Substitutions in a minibinder against a bacterial peptidase A2 domain-containing protein

A methionine on a short helix was the most distinctive residue of the site on the target, a bacterial peptidase A2 domain-containing protein. The 64-residue starting binder surrounded it with aromatic and aliphatic side chains. All structures and outcomes described here were predicted, and none came from measurement.

Target sequence: MGTFRYPIVLYSPDRSRSVAIEALVDTGATYTWVPAPVLQGLGHQPSFRQRLRLADGTVIERDGTEVVVEIDGARRTTIIIFGDPGSEALLGAVTLEQFSLAPDPIARRLVPVVALMAGNKAVESFGIRQKRRGESCGSSTCGAIRSPSRRPRCDGR

Starting binder: SPNNPWELFQEGLDAALKSGDDEKAFEEFFKRLEKMTGRKYSDEYKRLIKDVFMMFAKARRARQ

Predicted starting complex, target first:
């Protein structure tokens, strides 16, 4: 199940033509999938068979090819699986890794993996190197969450 | 010899693939990340980073 859609550009084999589509960012998909008519309309032909393991353990085979894809201005060649006509285009983990991108489920966008690791402030503060044992909730309010789903009046309990 | 968090992350993914122990590989990567950046990450933020790590680790294994 995907989390959000994101624009990507697919290039024809000679890169003279392109199409922009919305792909569902799907952290459960290994490879990127695009409906076959979209790929065929760009002039792509199947170039290999790809074995795919579904969540239930079933192994299927689908046609695949390599496509130049653009995301946020960067271009990479990635494996794309030919999907059924009318199916959802999926942006898979292999493609995300090739672009060094991670889904940010809160912002509902793709971000560079390094930006995710910089934290919510992207602060380059090296002034304090506190070597502290214990948990990350060194703040006085342990994340301010004590009863996530049941607001059983943590304040009243 | 990683020079930045992305290289460190990739090193962690390689370790996960080699050892087959994704959890241990993530924890070692994360400890080194904290040291490299000098930052303490919240539990929630660590979980976000972990989810991304596990996604890529799973995908690399599926390609084997």

That methionine, target M117, sat among binder F9, F29, L33, Y41 and I49. Along the binder's helix 3, M55, F56 and A59 covered the surface around target A93, and R60 formed a salt bridge with target E97. Every substitution below was made in the binder and judged against the working design, meaning the best so far.

Design 1. D43->Y, at the start of helix 3, was predicted to be harmless but no help, and was not kept. Neither side chain touched the target steadily, consistent with the unchanged result.

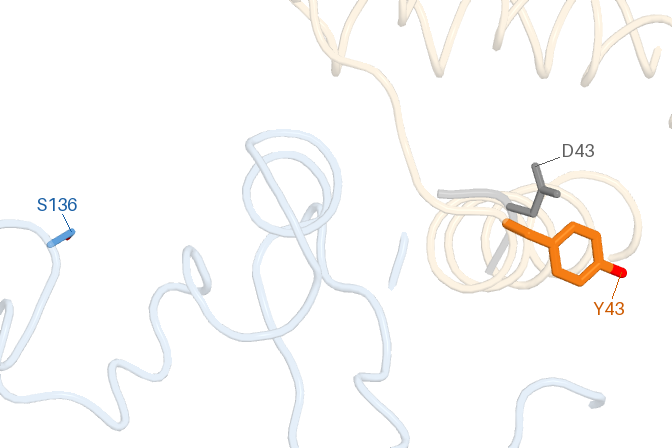
D43->Y near target S136, with the old side chain gray, the new one orange and the target blue. The close-ups each come from a single predicted structure, whose polar contacts are dashed; the discussion ignores those that don't recur across predictions.

Design 2. With M36->E in helix 2 and A59->R in helix 3, the binder greatly underperformed in silico and could not be placed reliably. M36 had made no steady contact, whereas A59 had rested against target A93, where a long, charged arginine may not have fitted.

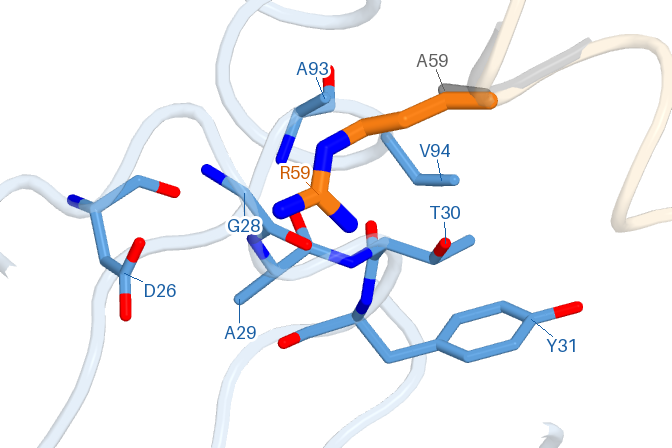
A59->R with target T30, Y31, A93 and V94.

Design 3. W6->V in helix 1 plus A59->D was expected to give a much weaker binder, and its placement was uncertain. Valine could not reproduce the tryptophan's hydrogen bond to target S100 and offered less surface to target V113. Aspartate put a charge where a methyl group had met target A93. Either could have been responsible.

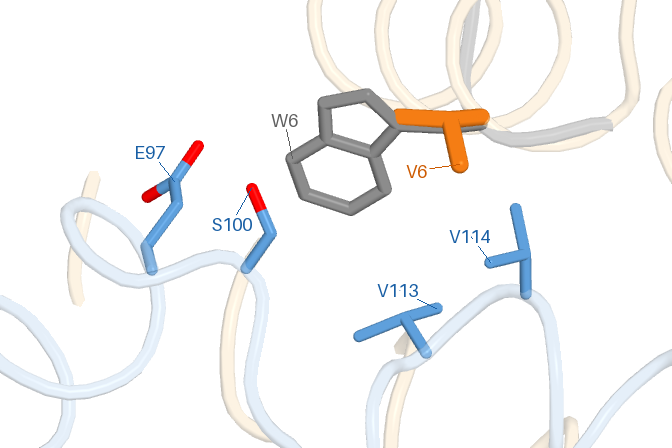
W6->V with target E97, S100, V113 and V114.

Design 4. E34->S in helix 2 was about level by the score and was dropped. Neither residue engaged the target. The binder shifted, with M55 reaching target P103 and R60 no longer lying against target E97.

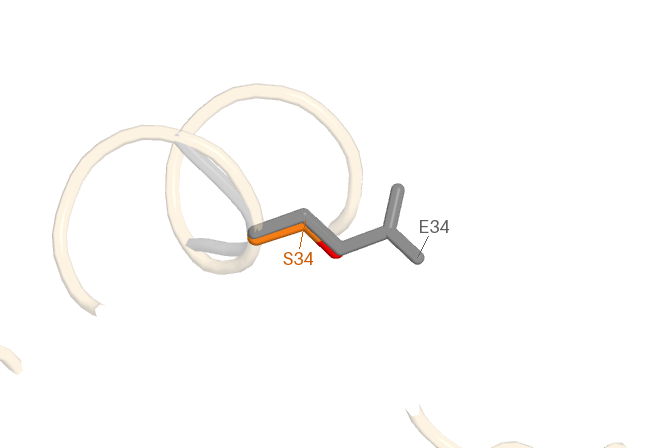
E34->S on the binder.

Design 5. The combination of F9->I in helix 1, S42->D in a loop and V52->E in helix 3 was predicted to be very harmful, leaving no dependable arrangement. F9 had covered target V113 and M117, V52 had met target A102 and L116, and S42 had no steady partner. Burying a charge at position 52 was a plausible cost, as was losing the aromatic ring.

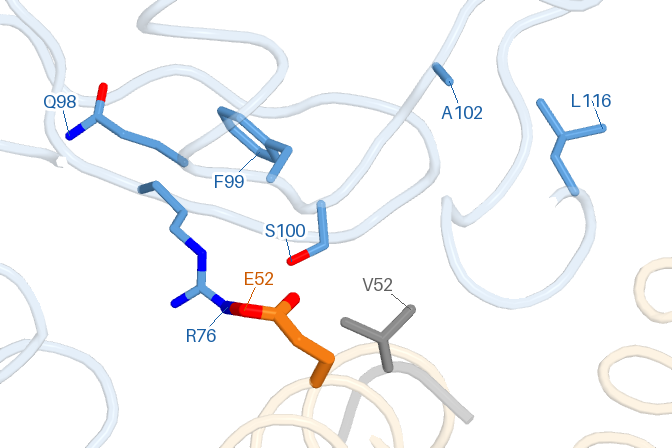
V52->E with target F99, S100, A102 and L116.

Design 6. D51->N with F56->M, both in helix 3, was far inferior by the score, and the complex was poorly defined. D51 had no steady contact, but F56 had lain across target A93, L96 and E97. Flexible methionine may have been a poor replacement for that flat ring.

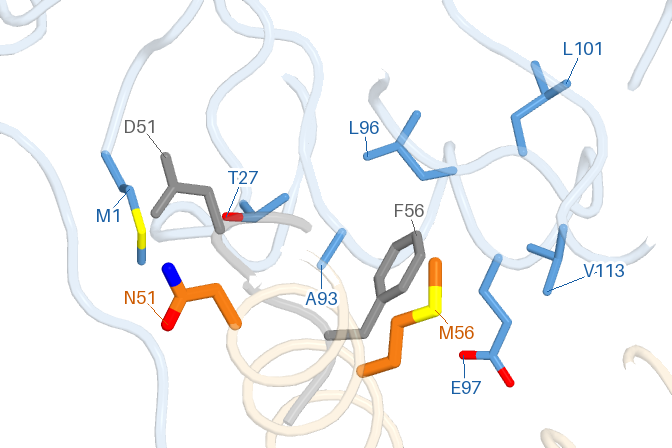
D51->N and F56->M with target A93, L96, E97 and V113.

Design 7. L13->N in helix 1 and A59->L together underperformed badly in silico. Position 13 lost a glancing contact with target E97. L59 reached beyond target A93 to V94 and E97, but the binder moved, parting F9 from target V113 and F56 from target L96. The extra bulk may have levered those rings away.

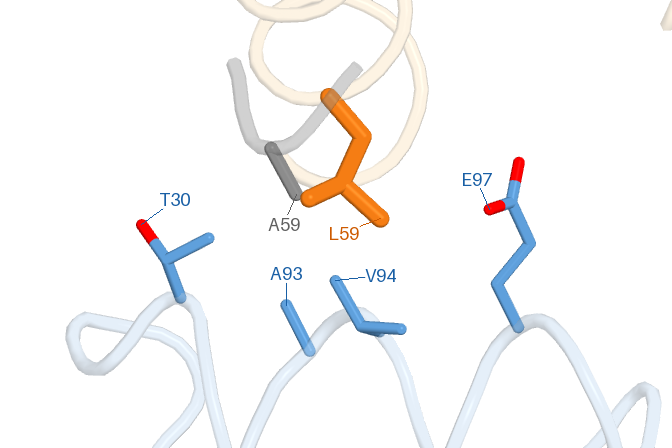
A59->L with target T30, A93, V94 and E97.

Design 8. Q10->N in helix 1 with D43->P was far superior by the score and became the working design. Neither position touched the target steadily before or after, so their contacts did not explain the gain. Proline often suits the first turn of a helix and may have steadied helix 3, though its effect was not isolated.

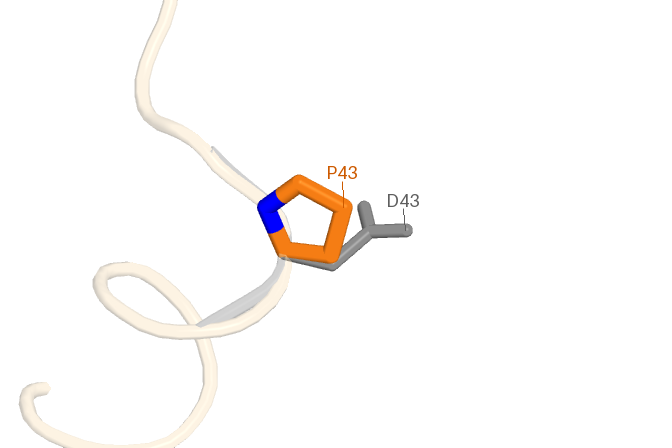
D43->P on the binder.

Design 9. F56->H with A59->R was expected to bind far more weakly and gave no credible placement. In the new working design, F56 lay against target L96, E97, S100 and V113, and A59 against target A93, V94 and E97. Polar replacements probably suited this largely nonpolar patch poorly, despite the nearby glutamate.

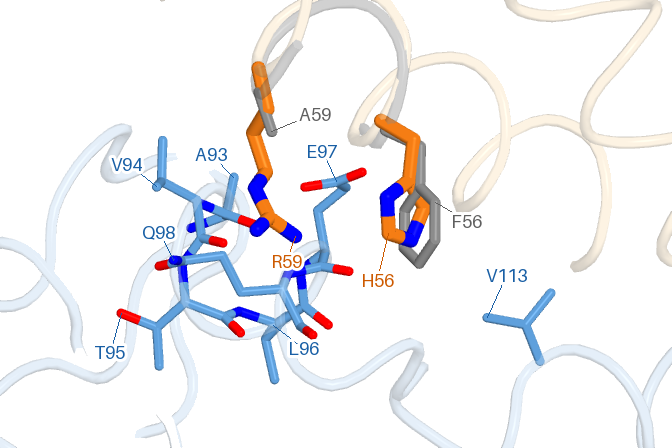
F56->H and A59->R with target A93, V94, L96, E97 and V113.

Design 10. Y45->I in helix 3 outperformed the working design in silico and was kept. Tyrosine had touched target L116 and V123 and hydrogen-bonded to the L116 backbone, while isoleucine only grazed L116. The contacts did not account for the improvement, although a compact hydrophobic group may have been easier to accommodate.

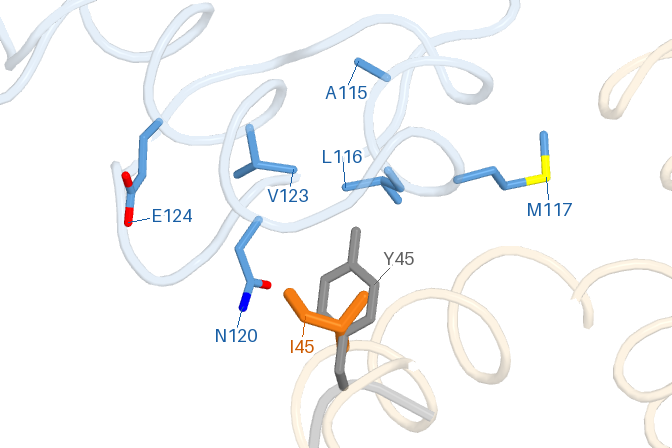
Y45->I with target L116, M117, N120 and V123.

Design 11. Pairing K18->E in helix 1 with I45->E was predicted to be highly harmful. Position 18 stayed off the interface, while E45 lost the light contact with target L116, perhaps because a carboxylate matched leucine poorly. Binder R39 also lost its hydrogen bond to the backbone of target A118.

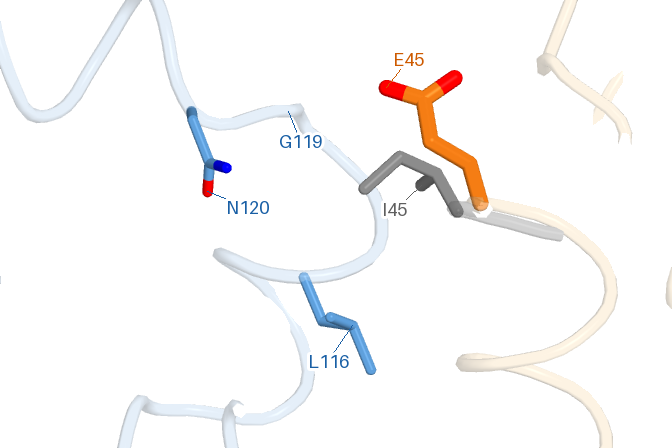
I45->E with target L116, G119 and N120.

Design 12. R39->K in a loop, with F56->M and R63->L in helix 3, was inferior by the score. The binder shifted, K39 let go of target A118, and M56 missed target L96. L63 kept contact with target V94 but could not retain the salt bridge to target E97. Any of these losses could have contributed.

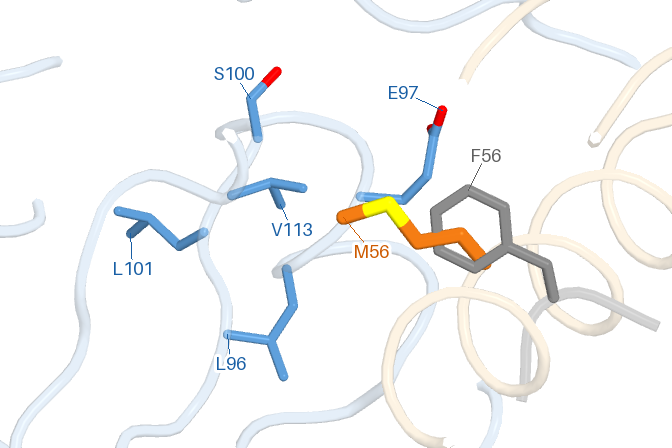
F56->M with target L96, E97, S100 and V113.

Design 13. R39->K, with E44->Y and R63->M in helix 3, was expected to make a stronger binder, and all three were carried forward. Where E44 had no steady contact, Y44 leaned on target I106 and hydrogen-bonded to its backbone and to target D104. M63 gave up the salt bridge but touched target I79 as well as V94. K39 stayed against target A118 without the hydrogen bond. The new contacts plausibly outweighed the lost ones, but no single substitution could be credited.

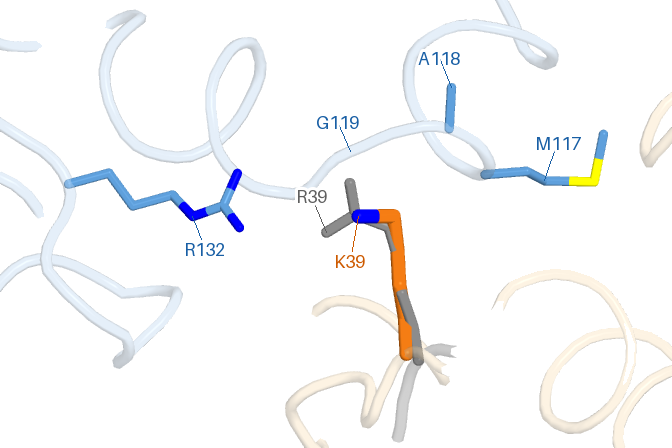
R39->K with target M117, A118, G119 and R132.

Design 14. W6->H together with L33->V in helix 2 underperformed in silico. Tryptophan had covered target V113 and V114, whereas histidine only brushed target S100 and V113. V33 still met target M117, making the smaller, more polar ring at position 6 the likelier cause.

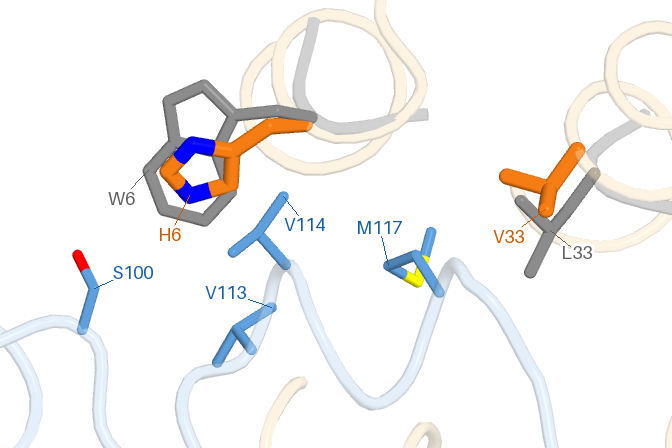
W6->H and L33->V with target S100, V113, V114 and M117.

Design 15. L33->Y plus F56->I was expected to be a much weaker binder. Y33 lost target M117, and I56 merely skimmed target E97 and V113. The binder shifted, and Y41 lost its hydrogen bond to the target M117 backbone. Tyrosine may have been too large for the pocket around that methionine, and isoleucine too short to replace the ring.

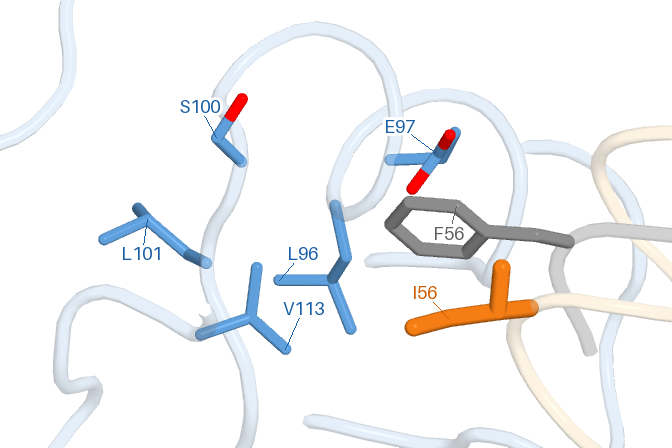
F56->I with target L96, E97, S100 and V113.

Design 16. P5->M in helix 1 with I45->L performed about the same in silico and was not adopted. M5 kept target M117 and added A118, while L45 met target L116 as isoleucine had. Binder Y41 stopped resting on target M117, perhaps offsetting the gains.

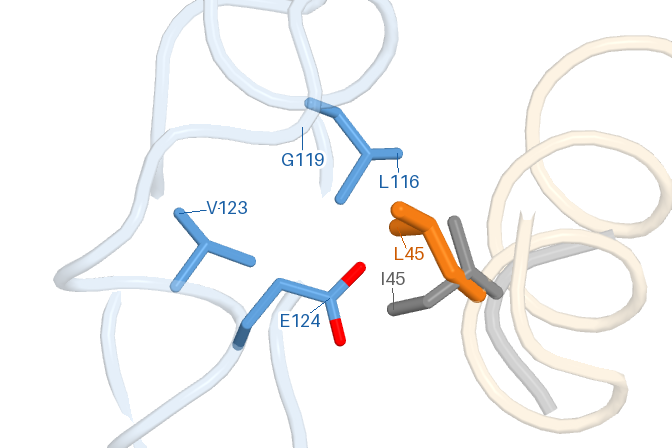
I45->L with target L116, G119, V123 and E124.

Design 17. F9->M alone was predicted to be harmful. The new side chain retained target V113 but lost M117, suggesting that the broad ring mattered for spanning both.

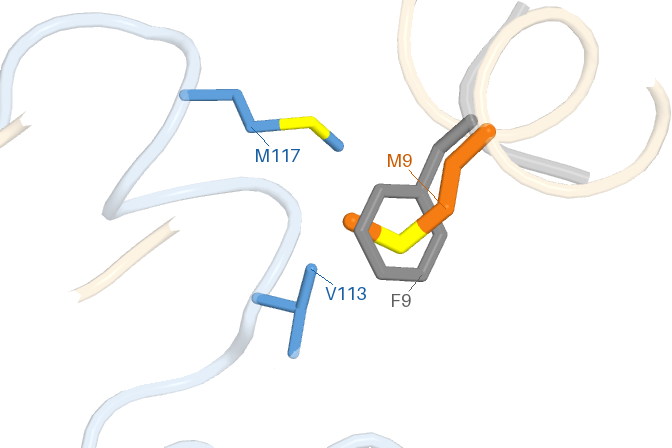
F9->M with target V113 and M117.

Design 13 was the best overall, far superior to the start by the score, with a confidently predicted interface. It carried Q10->N, R39->K, D43->P, E44->Y, Y45->I and R63->M.

Final binder: SPNNPWELFNEGLDAALKSGDDEKAFEEFFKRLEKMTGKKYSPYIKRLIKDVFMMFAKARRAMQ

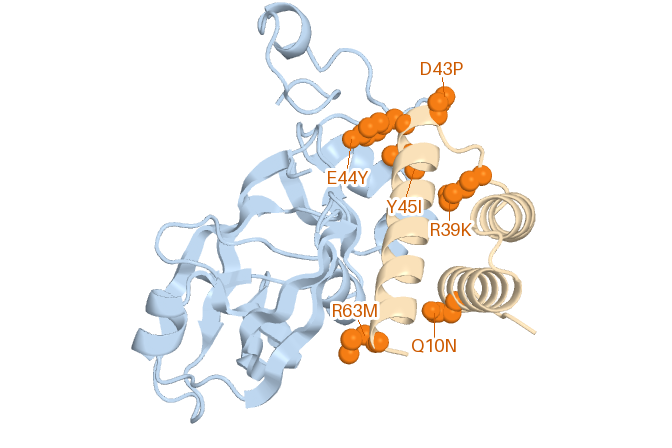
The final complex, with the target pale blue, the binder pale orange and the substituted side chains as orange spheres.

The predictions favored a hydrophobic enclosure for target M117, built from binder P5, F9, F29, L33, Y41 and I49, with W6 over target V113 and V114. On helix 3 they favored an aliphatic side chain at 45 against target L116, nonpolar V52, aromatic F56 and small A59. The best design also placed a hydrogen-bonding tyrosine at 44 by target D104 and I106, and methionine at 63 by target I79 and V94, while keeping N10 and P43 outside the interface.

They disfavored negative charge at binder positions 45 and 52, bulk or charge at 59, and smaller or more polar replacements for the rings at 6, 9 and 56. Of these preferences, only isoleucine over tyrosine at 45 and phenylalanine over methionine at 9 were tested alone; the rest were inferred from combined substitutions.